Designing a nanobody against a DUF6673 domain-containing protein

How does a binder cover a surface where greasy and charged side chains lie close together? This mostly helical site on a DUF6673 domain-containing protein mixes leucines, valines and a methionine with polar groups, among them lysine, arginine and glutamate. Hydrocarbon gains from being buried, whereas a polar group pays for losing its water unless it finds a new partner.

Target sequence: MQVNFDTLNFDATDADTLQKYLDAMQIVSEKANRLDKDAPQPKQYQYLCETVKTCFDDIFGAGTGEKICGANNSLRACTNALRELVEEYNHQMSEQKRANEALIAEMETGKAVDTE

Starting nanobody: QVQLQESGGGLVQPGGSLRLSCAASGFSFEIYNMYWVRQAPEKGLEWVSTINWLGTKPYYKDSVKGRFTVSRDNAKNTLYLQMNSLKPEDAAQYYCAKGKNAFSFGPPSLDDIDYRGQGTQVTVSS

In silico complex, binder last:
């Protein structure tokens, strides 16, 4: 299942969106650290799936986690969705870094910018 | 019920290469960071490499950077370490190890490890 980040309006270069993403990732880490490893496997799966769905809800609004991951607690679906989110974030940050490096290189060469 | 089985060790000449494998079972491999650690005789356990659960961010001890490549295949539940340009100081028992927390984004730490395998021996001599 592939997440459509254009439909979700995910722009990690927007300050409010970036803050929501970073806060959500911190919560994912915190909740995963609290996983009861002695619980039955189905309970562990449920907990991890809820963690991922809450992450999407916190970034994109209520109901998004269920829409993206499904109403059931498929660890495969939830893990894939979280992977795609992190990969999209990394992609956008890499594109921003490349754009910044190109601007700095242009400024260092003294290239004229169109006037008018 | 966590099982980590390393393989691929052996005797190699300085400058040679080896590829270590670690077969994992008994846990959801794809959601945990994985580690390579090593121990030479009468020395402490030494961190070598970590790869995040996504497989997108490898970490290396400075002395192996550029020579070793960590990777994982989540479909096969297998962790790999490609070791090139091996030196006598790389000789050790190499262990595959599992991170303790799912979906972890923190920097590598030996405190993050909850299981390791039995190891595979790497010997570097002419």

Residues are numbered sequentially along each chain, with no antibody numbering scheme, and CDR1, CDR2 and CDR3 are the binder's three recognition loops. All structures and binding outcomes here are predictions about the interface, untested by experiment. Each step mutates the running best, initially the starting nanobody, and is judged against it.

1. Problem: What follows from mutating the binder's phenylalanine 105 to serine, in CDR3? Solution: Predicted binding is about the same, and the running best stays. The phenyl ring rests against target Met25 and Val86, while serine finds no lasting partner. The contacts do not explain why this loss costs so little.

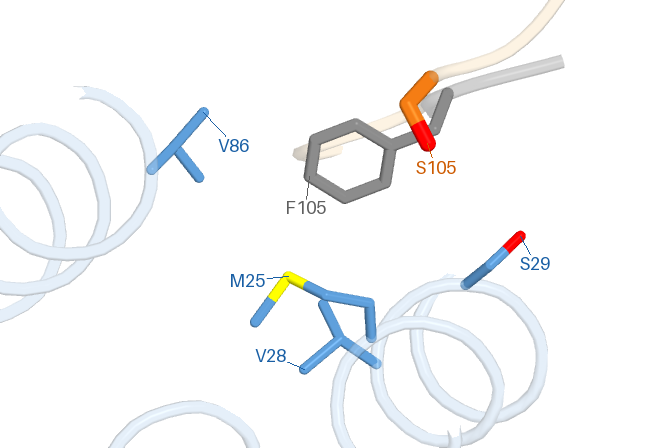
Phenylalanine 105 to serine, with the old side chain gray, the new one orange, and target Met25, Val28, Ser29 and Val86 blue. Only one of the repeated predictions is pictured each time, with dashes for its possible hydrogen bonds; some don't hold up in repeat predictions, and the text doesn't count them.

2. Problem: How does tryptophan 53 to serine, in CDR2, fare? Solution: Expected affinity hardly changes, and tryptophan is retained. Its ring covers target Thr79, Leu82 and Arg83, whereas serine only grazes Thr79. The binder shifts, so its Ile31 leaves target Thr79 and its Leu54 leaves target Arg83 and Val86. Binder Glu30 may compensate, gaining hydrogen bonds to target Gln41 and Tyr45 and lying against that tyrosine.

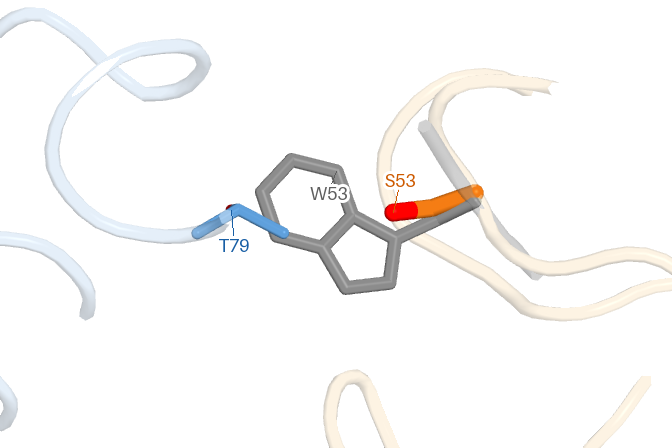
Tryptophan 53 to serine beside target Thr79, with the old binder laid onto the new pose.

3. Problem: What happens when isoleucine 31 to leucine in CDR1 joins alanine 102 to glycine and phenylalanine 105 to leucine in CDR3? Solution: Predicted binding is weaker, so the set is dropped. Beforehand, binder Ile31 meets target Thr79, Ala102 meets target Leu48, and Phe105 meets target Met25 and Val86. The variant cannot be placed reliably, and no single mutation can be blamed.

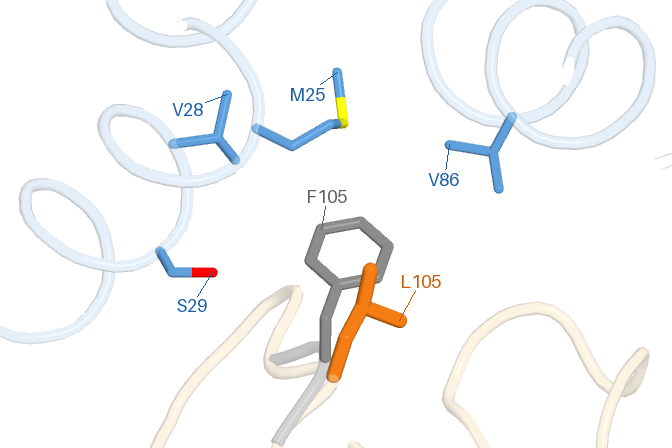
Phenylalanine 105 to leucine near target Met25, Val28, Ser29 and Val86, with the variant laid onto the earlier pose.

4. Problem: What does serine 28 to tyrosine do in CDR1? Solution: It is expected to enhance affinity greatly, and it enters the running best. Serine only brushes target Tyr45 and Leu75, but tyrosine settles against Leu75. Its broad ring probably buries hydrophobic surface that a small polar side chain leaves open.

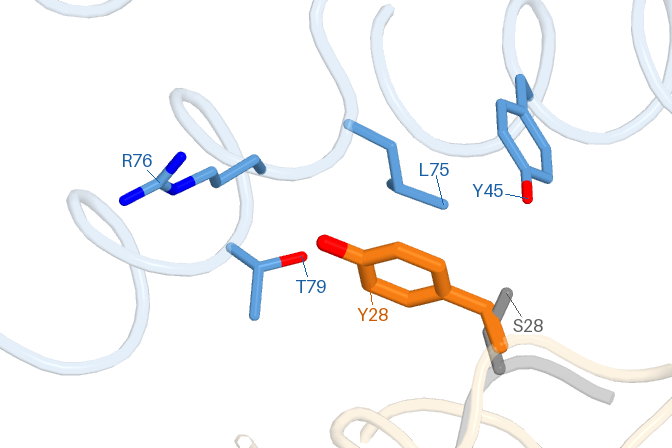
Serine 28 to tyrosine, with target Tyr45, Leu75, Arg76 and Thr79.

5. Problem: What comes of tyrosine 28 to asparagine in CDR1, with phenylalanine 103 to leucine and phenylalanine 105 to arginine in CDR3? Solution: The calculation strongly disfavors the combination, which is discarded. It removes the rings facing target Leu75, the target's Met25 and Val86, and, in the case of binder Phe103, the target cluster of Val28, Leu48, Val52 and Leu82. Lost hydrophobic burial is a plausible cause, but the variant's pose is uncertain and the effects cannot be separated.

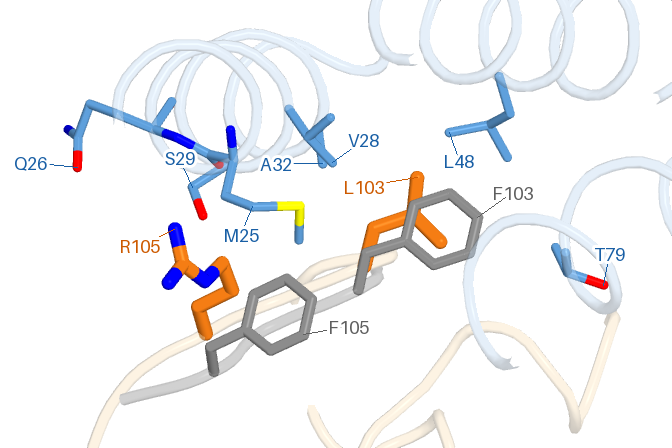
Phenylalanine 103 to leucine and phenylalanine 105 to arginine, with target Met25, Gln26, Val28, Ser29, Ala32, Leu48 and Thr79.

6. Problem: What is the effect of glycine 106 to serine, in CDR3? Solution: Predicted binding is stronger, and the mutation is carried forward. Neither residue keeps a steady hold on the target, so contacts offer no explanation. Serine allows fewer backbone shapes than glycine and might steady the loop.

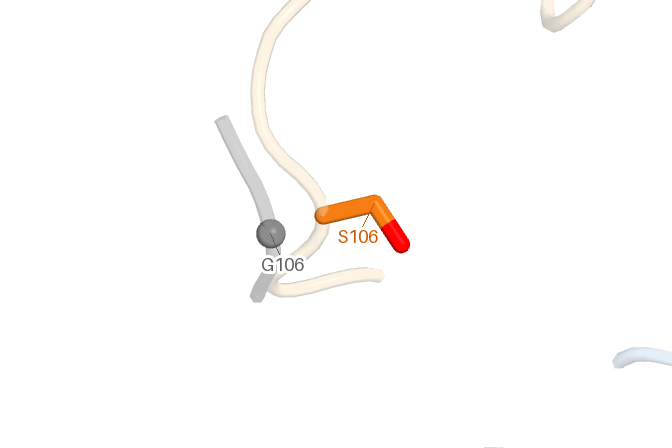
Glycine 106 to serine, with no target residue near enough to draw.

7. Problem: How does the design respond to asparagine 101 to arginine, in CDR3? Solution: The mutation is expected to reduce affinity and is left out. Asparagine both touches target Asn33 and forms a hydrogen bond with it. Arginine keeps the touch but loses the bond, which suggests that the polar pairing is what counts.

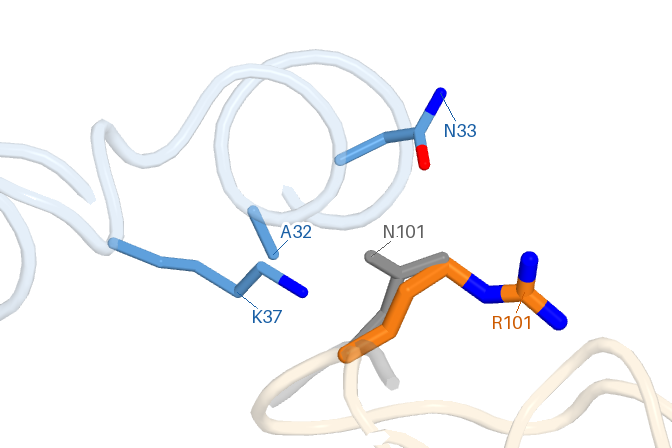
Asparagine 101 to arginine, near target Ala32, Asn33 and Lys37.

8. Problem: With binder Ser106 in place, what does tyrosine 28 to serine do in CDR1? Solution: Predicted binding is much weaker, so tyrosine stays. Firm contact with target Leu75 gives way to glancing contact with target Tyr45 and Leu75. This mirrors step 4 and suggests that Ser106 does not make the ring dispensable.

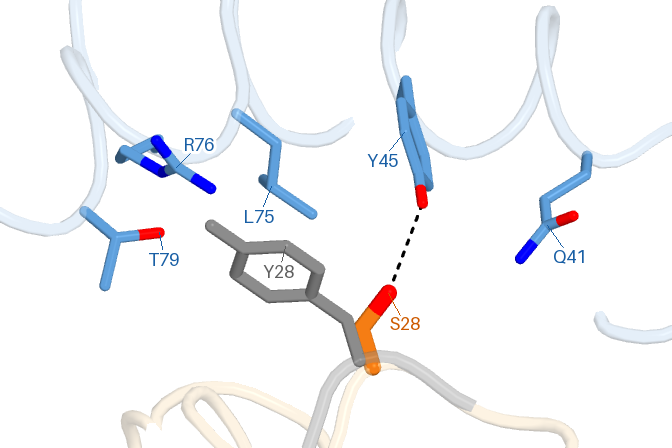
Tyrosine 28 to serine, with target Gln41, Tyr45, Leu75, Arg76 and Thr79.

9. Problem: What if tyrosine 28 to serine comes with alanine 102 to valine and phenylalanine 105 to isoleucine, both in CDR3? Solution: The set is expected to reduce affinity sharply and is not kept. In the running best, Tyr28 lies on target Leu75, Ala102 skims target Ala32 and Leu48, and Phe105 covers target Met25 and Val86. No dependable pose emerges for the variant. Step 8 suggests that losing tyrosine could suffice, leaving the other mutations' effects unknown.

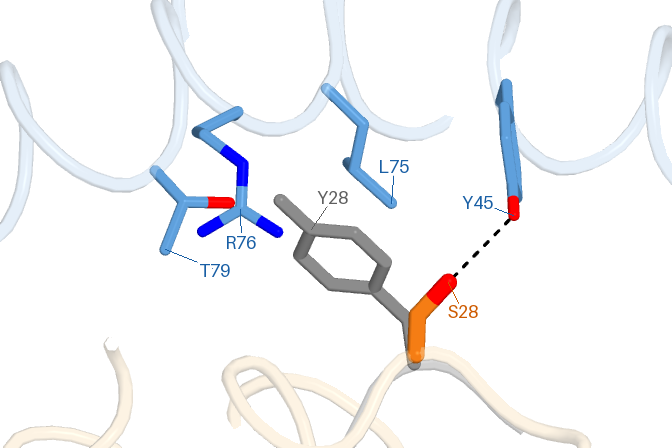
Tyrosine 28 to serine, beside target Tyr45, Leu75, Arg76 and Thr79.

10. Problem: How does asparagine 101 to serine, in CDR3, compare? Solution: Predicted binding is essentially unchanged, and asparagine remains. Serine gives up the packing against target Asn33 but preserves a hydrogen bond to it. Taken with step 7, this points to the bond as the useful feature.

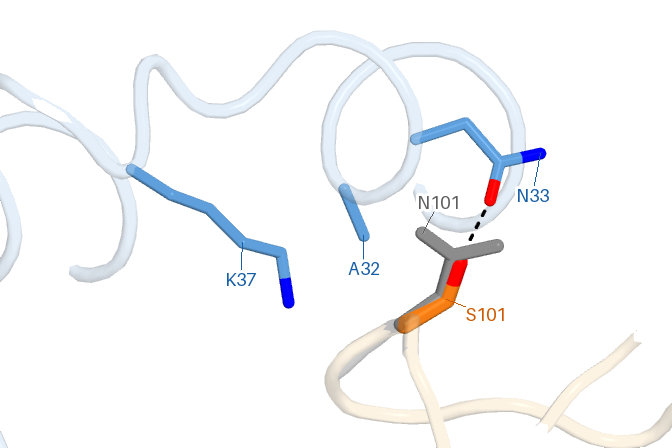
Asparagine 101 to serine, near target Ala32, Asn33 and Lys37.

11. Problem: What follows from lysine 100 to tryptophan, in CDR3? Solution: The calculation disfavors it, so lysine stays. Both residues make a backbone hydrogen bond with target Lys37, and tryptophan also leans on target Asn33. The contacts alone do not account for the result, though a bulky ring may suit these polar neighbors poorly.

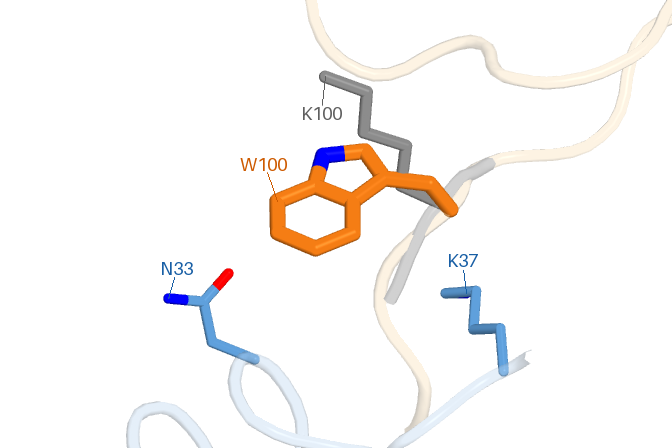
Lysine 100 to tryptophan, with target Asn33 and Lys37.

12. Problem: What is the effect of tyrosine 28 to isoleucine, in CDR1? Solution: Predicted binding is weaker, and the running best stands. Isoleucine still meets target Leu75 and adds target Gln44 and Tyr45. However, binder Glu30 and Ile31 both lose target Thr79, with Ile31 now touching target Leu48. The branched side chain may seat the loop less well than a flat ring does.

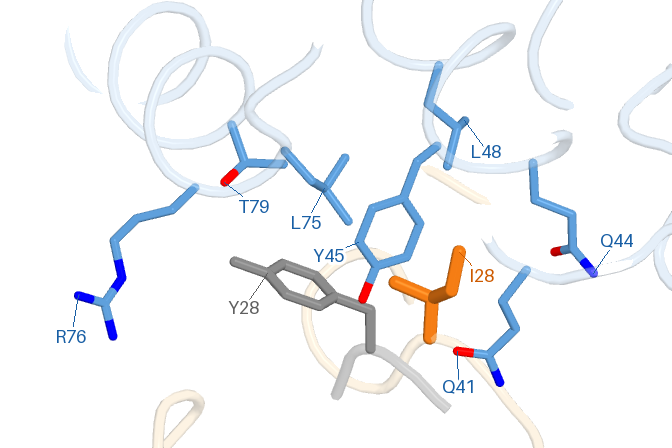
Tyrosine 28 to isoleucine, among target Gln41, Gln44, Tyr45, Leu48, Leu75, Arg76 and Thr79.

13. Problem: How do tyrosine 28 to threonine, tryptophan 53 to isoleucine and asparagine 101 to serine, one in each CDR, fare together? Solution: They are heavily disfavored by the calculation, and none is kept. The original residues meet target Leu75, Leu82 and Asn33, respectively, but the variant has no trustworthy placement. Since Ser101 alone is tolerated, suspicion falls on losing one or both rings.

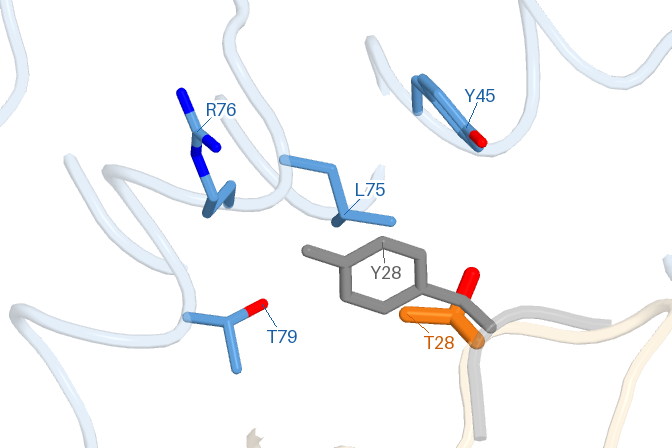
Tyrosine 28 to threonine, with target Tyr45, Leu75, Arg76 and Thr79.

14. Problem: What comes of glycine 26 to leucine in CDR1, leucine 54 to isoleucine in CDR2 and alanine 102 to proline in CDR3? Solution: The calculation favors the set, which becomes the running best. Binder Leu26, like glycine, scarcely reaches target Gln41. Ile54 keeps target Arg83 and Val86 and adds Glu87. Pro102 nestles against target Ala32, Leu35 and Leu48, where alanine only skims Ala32 and Leu48. Elsewhere, binder Trp53 regains target Thr79, and binder Lys98 no longer sits near the like charge of target Lys37. Closer packing, a stiffer loop and less repulsion may all help, but no mutation can be credited alone.

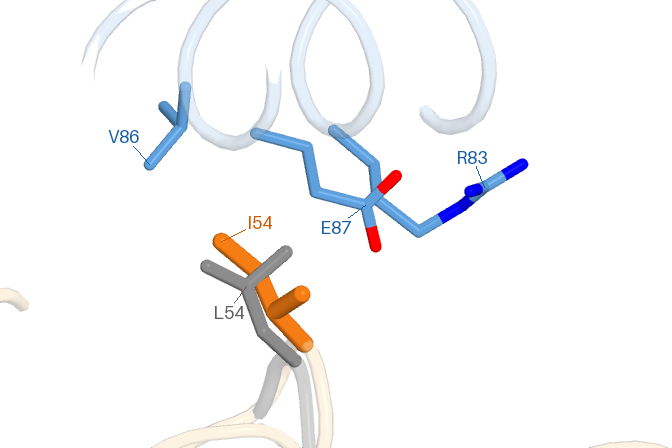
Leucine 54 to isoleucine, beside target Arg83, Val86 and Glu87.

15. Problem: What does tryptophan 53 to phenylalanine do in CDR2? Solution: It is expected to reduce affinity, so tryptophan remains. Tryptophan spans target Thr79, Leu82 and Arg83, while the smaller ring reaches only Leu82. Coverage seems to matter in this pose, and the still smaller serine of step 2 may escape the cost because that binder shifts.

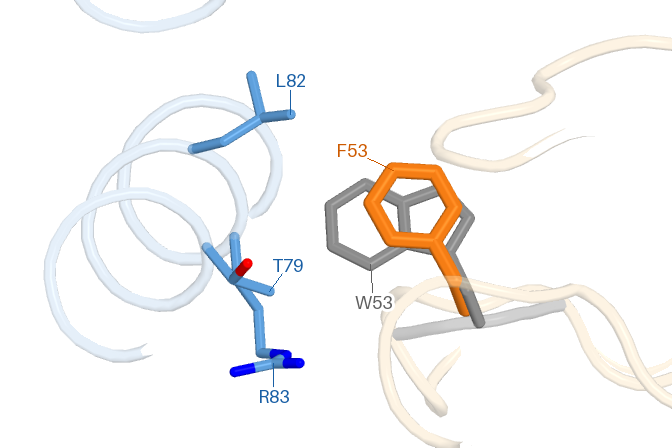
Tryptophan 53 to phenylalanine, with target Thr79, Leu82 and Arg83.

16. Problem: How does phenylalanine 105 to valine, in CDR3, fare? Solution: Predicted binding is weaker, and phenylalanine is retained. Valine loses target Met25 and Val86 and just brushes target Ser29, while binder Phe103 loses target Thr79. Because serine is tolerated in step 1, ring loss alone is an incomplete explanation. Valine's branching may disturb the loop, or this later design may depend more on the ring.

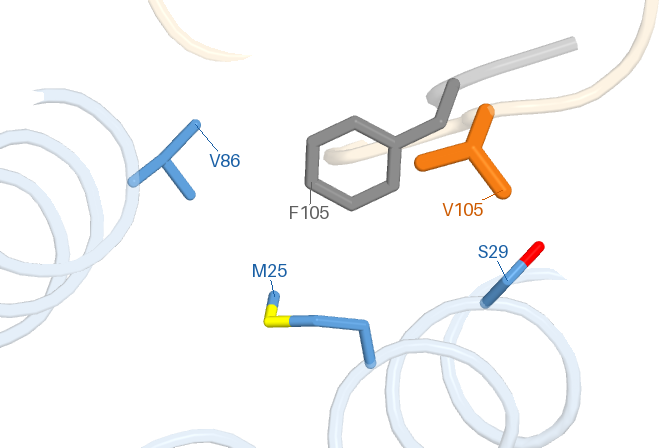
Phenylalanine 105 to valine, near target Met25, Ser29 and Val86.

The overall best design comes from step 14, with a confidently modelled interface and much stronger predicted binding than the start. It carries glycine 26 to leucine, serine 28 to tyrosine, leucine 54 to isoleucine, alanine 102 to proline and glycine 106 to serine.

Final sequence: QVQLQESGGGLVQPGGSLRLSCAASLFYFEIYNMYWVRQAPEKGLEWVSTINWIGTKPYYKDSVKGRFTVSRDNAKNTLYLQMNSLKPEDAAQYYCAKGKNPFSFSPPSLDDIDYRGQGTQVTVSS

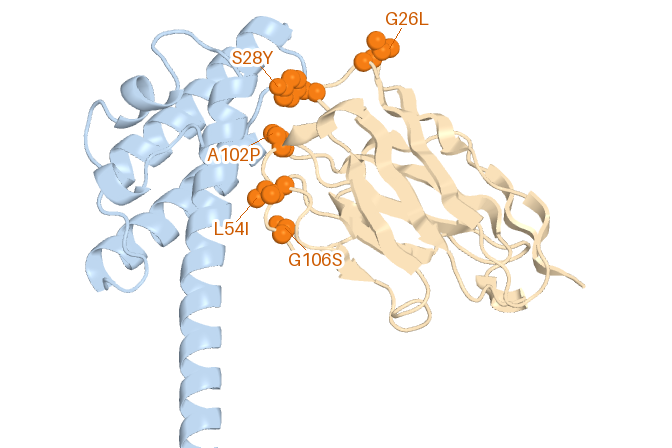
The final complex, with the target pale blue, the binder pale orange and the side chains that differ from the start as orange spheres.

For this target, the predictions favor broad hydrophobic coverage from all three loops. The clearest preference is for tyrosine at binder position 28, against target Leu75. Binder Glu30 and Ile31 meet target Thr79, and the wide ring of Trp53 spans target Thr79, Leu82 and Arg83. In CDR3, Phe103, never mutated alone, sits among target Val28, Leu48, Val52, Thr79 and Leu82, while Phe105 covers target Met25 and Val86. The binder's nonpolar Leu26, Ile54 and Pro102 are favored as a group, and Ser106 is favored without any steady contact.

On the polar side, the calculation prefers a short hydrogen-bonding residue at binder position 101, asparagine or serine, facing target Asn33, next to the backbone bond between binder Lys100 and target Lys37. The predictions argue against tryptophan at binder position 100, arginine at 101, serine or isoleucine at 28, phenylalanine at 53, valine at 105, and removing several aromatic rings at once.